The target is a phage associated protein.

Target sequence: MTLFVKYEDLDERIAEVRYHRVEGTTSTVCTVILHSGFVVVGHSAALNSEAFVAETGHELAYQDALQNLLALEAYRIKENAHDAQQKES

Starting nanobody, numbered sequentially along the chain: EVQLVESGGGLVQPGGSLRLSCAASGRTFYTLQMGWYRQAPGKGRELVAGILVKGGITGYADSVKGRFTISRDNAKNTLYLQMNSLRPEDTAVYYCAFLALVFTGSRPSYYDYWGQGTLVTVSS

Modelled complex:
Amino acid sequence: MTLFVKYEDLDERIAEVRYHRVEGTTSTVCTVILHSGFVVVGHSAALNSEAFVAETGHELAYQDALQNLLALEAYRIKENAHDAQQKES
Amino acid sequence: EVQLVESGGGLVQPGGSLRLSCAASGRTFYTLQMGWYRQAPGKGRELVAGILVKGGITGYADSVKGRFTISRDNAKNTLYLQMNSLRPEDTAVYYCAFLALVFTGSRPSYYDYWGQGTLVTVSS
């Protein structure tokens, strides 16, 4: 894994992924449920119905949810590092 | 095929600066994170700096904090590393890496894409 979180570690935290297309719109909501019970949501939408592709909607919504999860993990890593430095003084 | 091509390496004196670039080309993929790694002779590959695609959140190895800056140009799909106040211990081959999300069927997979590397030598 590259940066803050190994991709193996990220995948292991995910218990379930659900998709919901908002009927009558181009919006797709992706709900990622972690083993801890924590929930992260992602969203995608096309500019109009002519541009909508359902499988692209799912992929973009999942990517958005993962980006949100990565930001939370970055927060956790930075806060843990800060706390560890204070203990070592 | 996805290709990452690093450039900007070279020989520089201690205290000098270099700017590395990494250009991505090839098929469309969903990028989650980008970063720079380095590998000095006889050592393992280590993370130098990383950046999240969403929000631009960055992280750095302690050894480079305050001296190196990671950035990206979303429009050009290019990753940069500005290296200032270079030291001999920064001598290494520098690699860019992209963590990508790839869908095969209904299940997503994660792939690491790596460049070929660019050599940075810091020596007087």
């Amino acid at each position: 894994m590259t940066l803050f979180v190994k991709y193996e570690d990220l995948d292991e935290r995910i218990a379930e992924v659900r998709y919901h297309r908002v009927e009558g719109t181009t919006s797709t909501v992706c709900t990622v449920i972690l083993h801890s019970g924590f929930v992260v949501v992602g969203h995608s939408a096309a500019l109009n119905s002519e541009a909508f592709v359902a499988e692209t909607g799912h992929e973009l919504a999942y990517q958005d949810a993962l980006q949100n999860l990565l930001a939370l993990e970055a927060y956790r890593i930075k806060e843990n590092a800060h706390d560890a430095q204070q203990k070592e003084s | 095929e996805v290709q990452l091509v690093e450039s900007g390496g070279g020989l520089v004196q201690p205290g000098g600066s270099l700017r590395l670039s990494c250009a991505a080309s090839g098929r469309t993929f969903y990028t989650l994170q980008m970063g720079w790694y380095r590998q000095a002779p006889g050592k393992g590959r280590e993370l130098v700096a990383g950046i999240l695609v969403k929000g631009g959140i960055t992280g750095y190895a302690d050894s480079v904090k305050g001296r190196f800056t990671i950035s990206r140009d979303n429009a050009k799909n290019t990753l940069y590393l500005q290296m200032n106040s270079l030291r001999p211990e920064d001598t290494a081959v520098y690699y860019c890496a992209f963590l990508a999300l790839v869908f095969t069927g209904s299940r997503p997979s994660y792939y690491d894409y790596w460049g070929q590397g660019t050599l940075v030598t810091v020596s007087s």

All structures and binding changes here come from a computational model of the interface, not from measurement.

## Mutant 1: R107L

R107L, in CDR3, runs level with the starting design in silico. The binder's Arg107 only grazes target Asp11, and leucine finds no lasting partner, so the charge appears to contribute little at this stage. The starting design remains the parent.

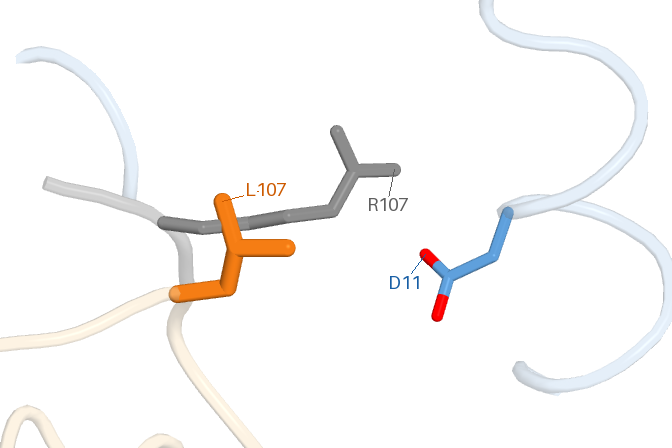
R107L beside target Asp11, with the old side chain gray, the new one orange and target residues blue. Each close-up shows one of several predicted models, with close polar atoms joined by dashes; the text follows the consensus of the predictions, so the two can differ.

## Mutant 2: V53A

With V53A, in CDR2, the mutant comes out far behind in the prediction, and the parent stays. Val53 has only marginal contact with target Gln67, yet the alanine mutant cannot be reliably placed on the target. That contact does not explain the loss; valine may support the loop's shape.

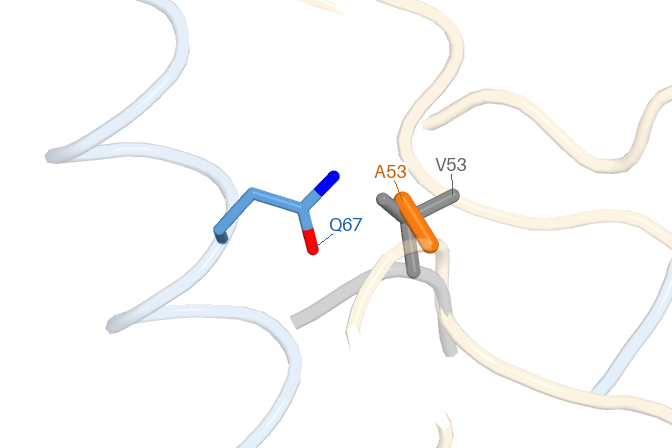
V53A superimposed on the parent complex, with target Gln67.

## Mutant 3: G59P

G59P underperforms severely in silico and is discarded. The binder's Gly59, in CDR2, has no persistent target contact, but with proline there the model finds no convincing complex. Proline restricts the backbone and lacks an amide hydrogen, so the cause may lie in the nanobody's own structure.

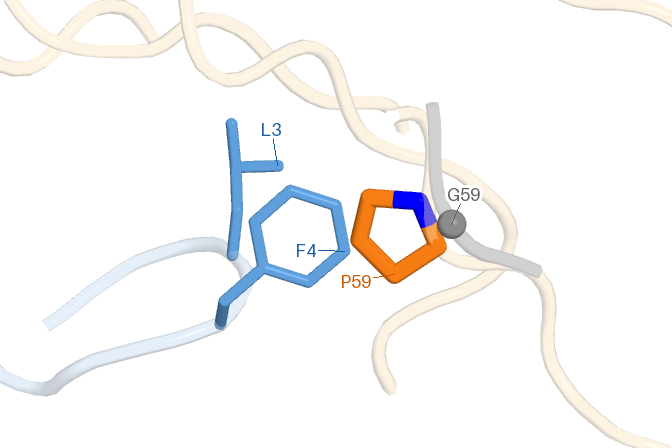
G59P overlaid on the parent complex, with target Leu3 and Phe4.

## Mutant 4: Y110F

The prediction scarcely moves with Y110F, leaving the parent unchanged. Tyr110, in CDR3, rests against target Tyr7, Leu10, Asp11 and Leu66 and hydrogen-bonds to Tyr62. Phenylalanine gives up that bond and the Leu10 contact while keeping the rest, which suggests that the tyrosine hydroxyl is dispensable.

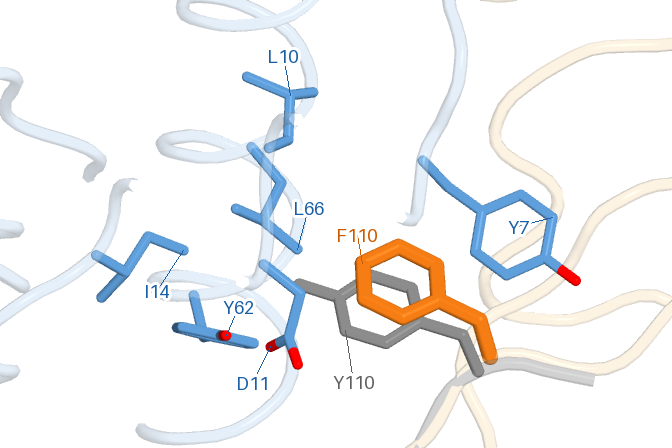
Y110F among target Tyr7, Leu10, Asp11, Ile14, Tyr62 and Leu66.

## Mutant 5: G50F

G50F, in CDR2, falls far behind the parent in the prediction and is dropped. Gly50 just brushes target Leu3 and Phe4, and the phenylalanine mutant yields no dependable binding arrangement. Those hydrophobic neighbors could suit an aromatic ring chemically, but there is probably no room for one.

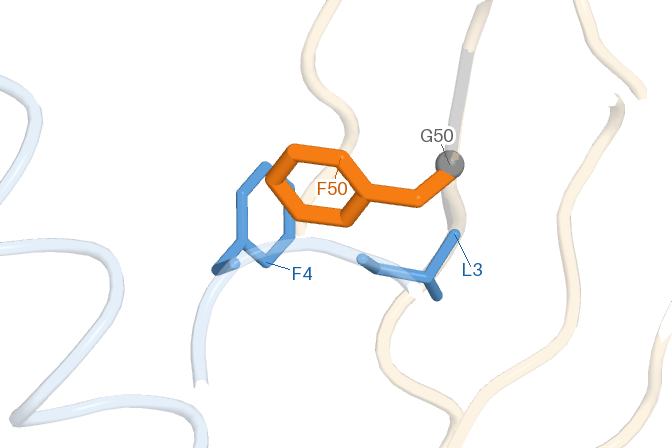
G50F superimposed on the parent complex, near target Leu3 and Phe4.

## Mutant 6: Y110T

Y110T outperforms the parent in silico. Threonine trades the tyrosine's broad packing and its bond to target Tyr62 for side-chain and backbone hydrogen bonds to target Asp11. The binder's framework Tyr37 also gains packing and a hydrogen bond with target Leu3. A short hydroxyl side chain seems to suit the aspartate better than either aromatic ring. This mutant becomes the parent.

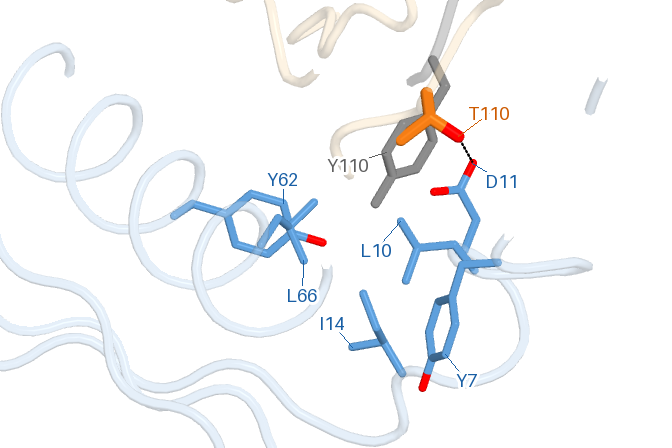
Y110T with target Tyr7, Leu10, Asp11, Ile14, Tyr62 and Leu66.

## Mutant 7: K54Y

K54Y comes out behind in the prediction and is not kept. Lys54, in CDR2, forms a salt bridge with target Asp64, hydrogen-bonds to Asn68 and lies along Gln67. Tyrosine preserves only the Gln67 packing, so this polar stretch of helix appears to prefer a flexible, positively charged partner.

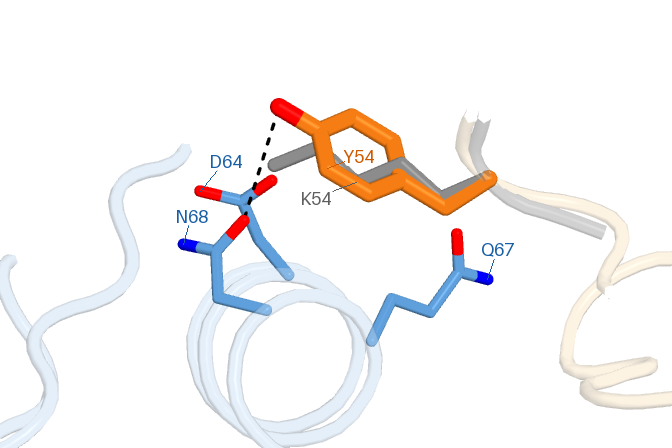
K54Y facing target Asp64, Gln67 and Asn68.

## Mutant 8: L99M

L99M, in CDR3, ties with the parent in silico and is not carried forward. Leu99 contacts target Leu3, whereas methionine reaches Tyr7 instead. One hydrophobic side chain replaces another of similar size, and the exchange of partners seems to balance out.

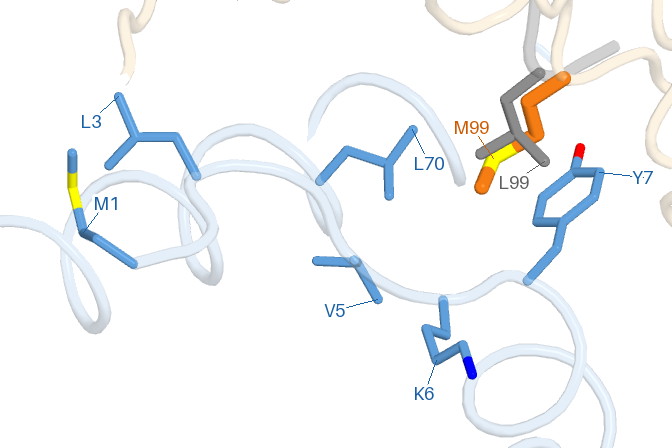
L99M with target Met1, Leu3, Val5, Lys6, Tyr7 and Leu70.

## Mutant 9: Y30G

The CDR1 mutation Y30G underperforms in silico, so the parent stands. Tyr30 hydrogen-bonds to target Glu59 and covers Glu59, Leu60 and Gln63; glycine merely skims Gln63. The binder's Phe29 picks up target Leu60 and its Arg107 forms a salt bridge with target Asp11, but these gains apparently cannot offset the missing ring and the loss of hydrogen bonds from binder Tyr37 and Thr110.

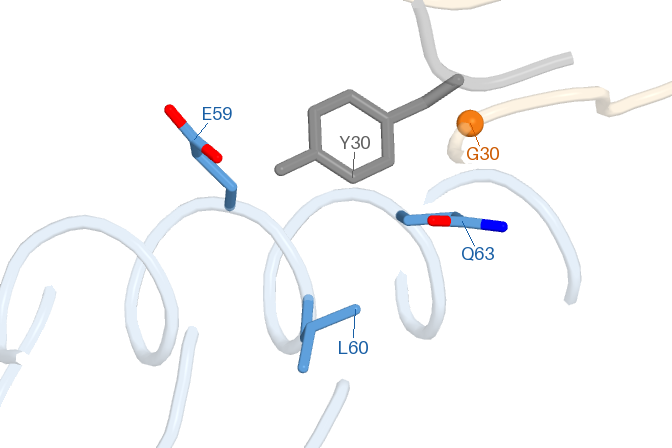
Y30G beside target Glu59, Leu60 and Gln63.

## Mutant 10: L101A

L101A, in CDR3, comes out a long way behind in the prediction and is rejected. Leu101 sits against target Tyr62, Gln63 and Leu66, while alanine reaches only Tyr62. Other CDR3 residues gain contacts, but binder Tyr37 loses its hold on target Thr2 and Leu3. The helix surface probably needs more nonpolar bulk than a methyl group supplies.

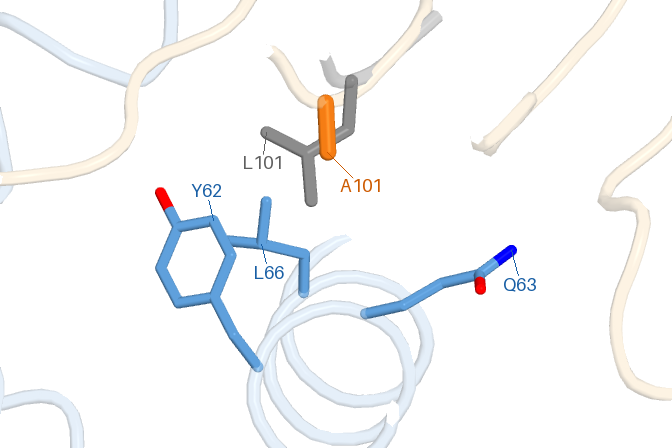
L101A against target Tyr62, Gln63 and Leu66.

## Mutant 11: L52N

With L52N, the mutant underperforms by a wide margin in silico, and the parent is retained. Leu52, in CDR2, nestles among target Phe4, Leu70 and Ala71; with asparagine, the model cannot settle on a bound position. The side chains are similar in size, which points to the polar amide as a poor match for this hydrophobic patch.

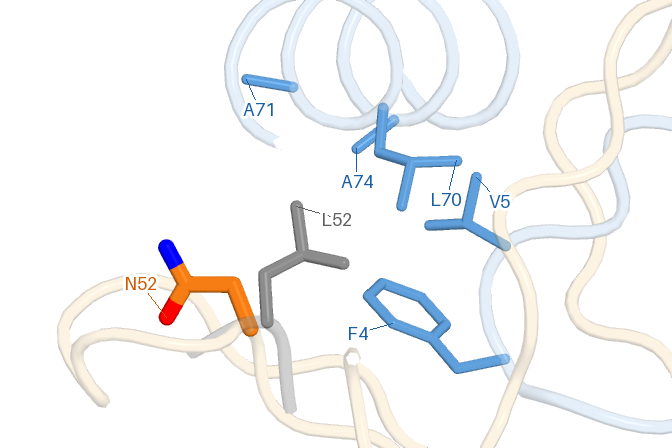
L52N overlaid on the parent complex, with target Phe4, Val5, Leu70, Ala71 and Ala74.

## Mutant 12: Y30N

Y30N trails the parent in the prediction and is set aside. Asparagine touches target Gln63 but loses the tyrosine's packing with Glu59 and Leu60 and its hydrogen bond to Glu59. Taken with the glycine result, this suggests that the position needs the ring's reach and surface as well as a polar group.

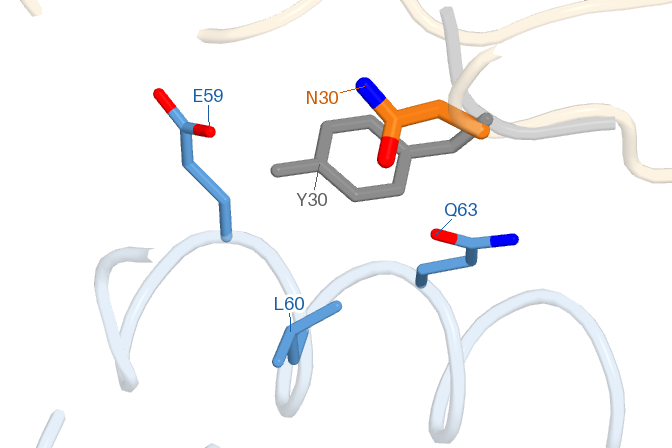
Y30N next to target Glu59, Leu60 and Gln63.

## Mutant 13: Q33L

Q33L, in CDR1, underperforms heavily in silico and goes no further. In the parent, Gln33 lies against target Leu3 and Val5 and hydrogen-bonds to the Val5 backbone. The leucine mutant gives no trustworthy complex. Even among hydrophobic side chains, an exposed target backbone may require a polar partner.

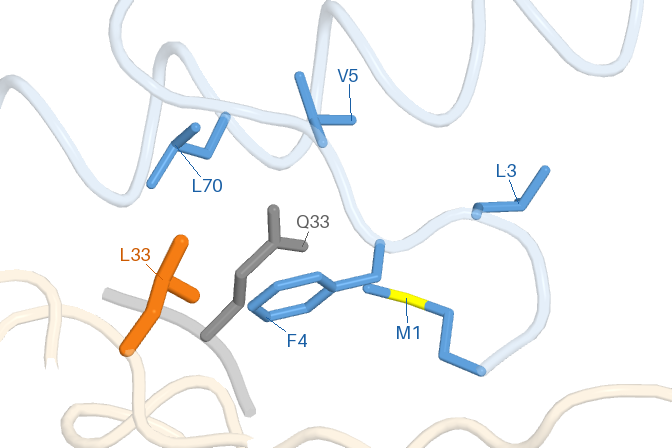
Q33L with target Met1, Leu3, Phe4, Val5 and Leu70.

## Mutant 14: L101I

L101I comes out ahead in the prediction and becomes the parent, carrying Y110T with it. Isoleucine meets the same target residues as leucine, Tyr62, Gln63 and Leu66, while the backbone hydrogen bond from binder Thr58 to target Lys78 disappears. The contacts do not account for the gain. Unlike alanine, isoleucine keeps the bulk, and its β-branch may fit better or steady the loop.

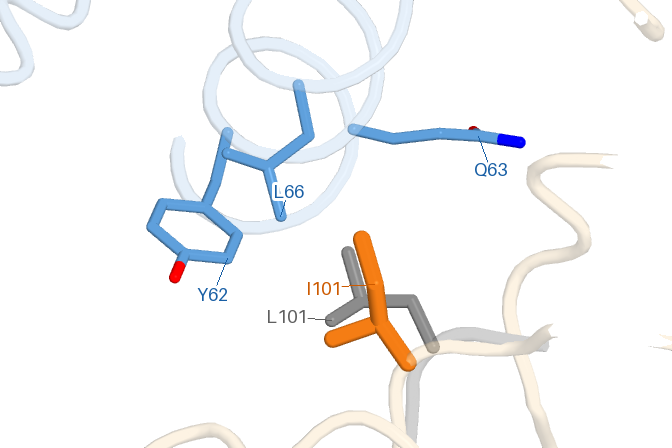
L101I against target Tyr62, Gln63 and Leu66.

## Mutant 15: L99A

The L99A mutant outperforms its parent in silico. Alanine keeps leucine's contact with target Leu3 and adds Met1. In the binder, Ala97 now touches target Leu3 and Asp112 hydrogen-bonds to target Thr2, although Leu32 loses target Gln67. The small side chain plausibly lets the target's N-terminus settle closer than leucine or methionine allows. The new parent is Y110T/L101I/L99A.

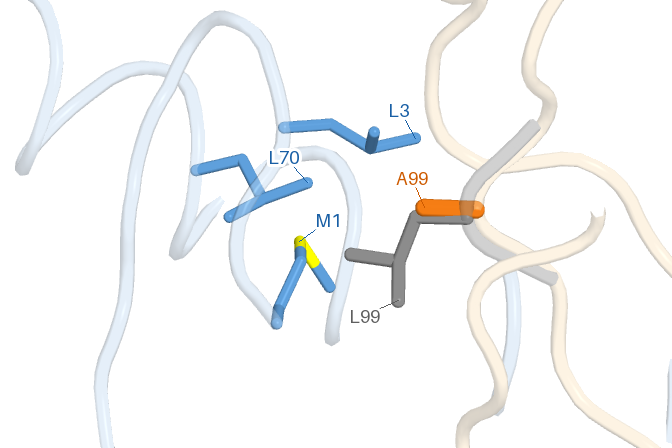
L99A with target Met1, Leu3 and Leu70.

## Mutant 16: D112H

D112H, in CDR3, lands far behind in the prediction, and the parent holds. Asp112 hydrogen-bonds to both the backbone and the side chain of target Thr2 and touches Leu3. Histidine contacts Tyr7 instead, and binder Gln33, Tyr37 and Leu52 each lose packing against the target's N-terminal segment, though Gln33 finds new partners. The carboxylate appears to hold that segment in place.

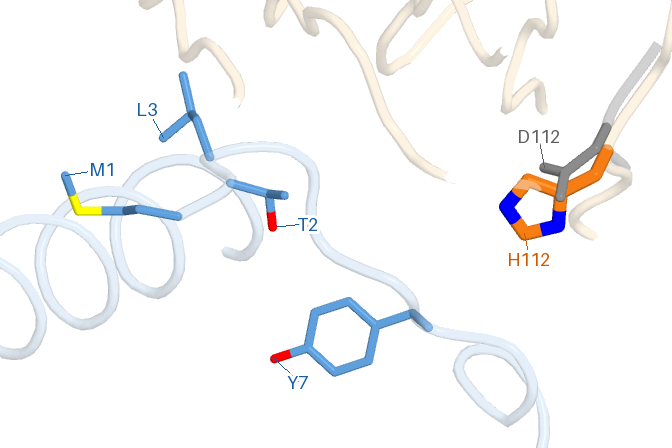
D112H with target Met1, Thr2, Leu3 and Tyr7.

## Mutant 17: L52D

In silico, L52D underperforms sharply and is discarded. In this parent, Leu52 lies against target Phe4, Val5 and Leu70; with aspartate, no credible docking emerges. Burying a charge among nonpolar side chains is costly, and the result agrees with that for asparagine.

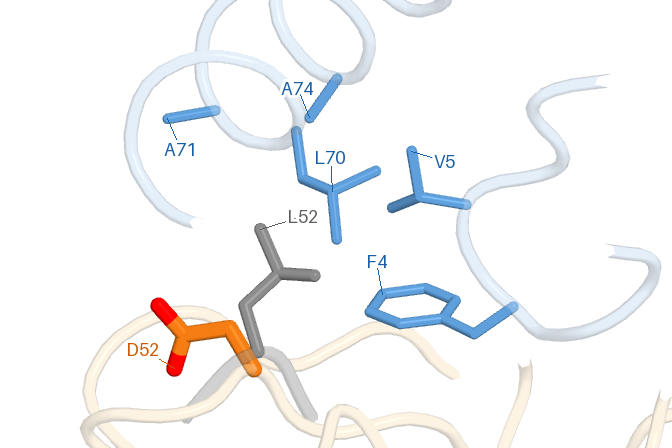
L52D superimposed on the parent complex, with target Phe4, Val5, Leu70, Ala71 and Ala74.

## Mutant 18: L52G

L52G comes out far behind in the prediction and is not adopted. Glycine removes the side chain that meets target Phe4, Val5 and Leu70, and the modelled placement becomes unreliable. Since it adds no polar side chain, the likeliest cause shared with asparagine and aspartate is the loss of leucine's hydrophobic filling.

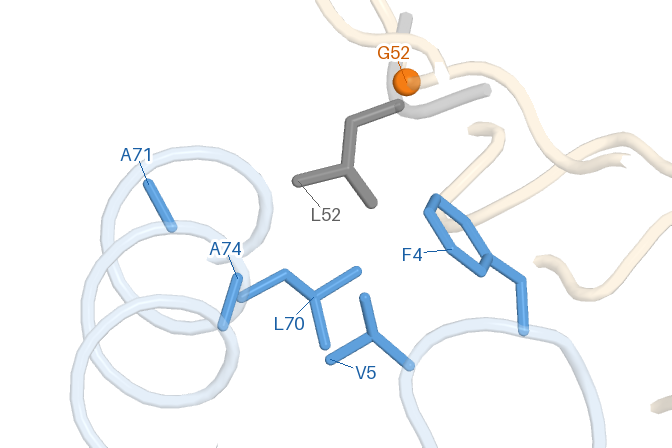
L52G overlaid on the parent complex, with target Phe4, Val5, Leu70, Ala71 and Ala74.

## The final design

The best design is L99A/L101I/Y110T. It comes out far ahead of the starting nanobody in the prediction, with a confidently modelled interface.

Final sequence: EVQLVESGGGLVQPGGSLRLSCAASGRTFYTLQMGWYRQAPGKGRELVAGILVKGGITGYADSVKGRFTISRDNAKNTLYLQMNSLRPEDTAVYYCAFAAIVFTGSRPSTYDYWGQGTLVTVSS

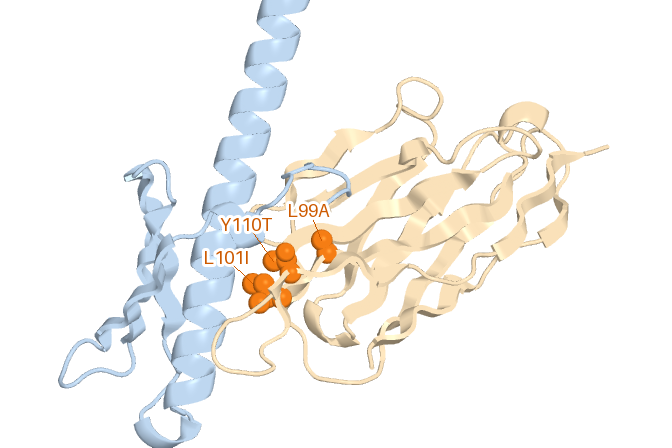
The whole final complex, with the target pale blue, the binder pale orange and the side chains at 99, 101 and 110 as orange spheres.

Along the target's helical face, the predictions favor a large aromatic side chain with a hydroxyl at binder position 30, over target Glu59 and Leu60, and a positive charge at 54, opposite target Asp64. Binder position 101 needs hydrophobic bulk against target Tyr62 and Leu66, with isoleucine the best of those tried. At 110, a small hydrogen-bonding residue facing target Asp11 is preferred to a ring.

Around the target's N-terminal segment, they favor leucine at binder position 52 to fill the patch formed by target Phe4, Val5 and Leu70. They also favor glutamine at 33 and aspartate at 112 as hydrogen-bond partners for target Val5 and Thr2, with a small residue at 99 to leave room.

The changes predicted to weaken binding are polar or absent side chains at binder position 52, shrinking 30 or 101, and removing the polar partners at 33, 54 and 112. A bulky ring at 50, alanine at 53 and proline at 59 are also disfavored, even though the original CDR2 residues there make little or no contact with the target.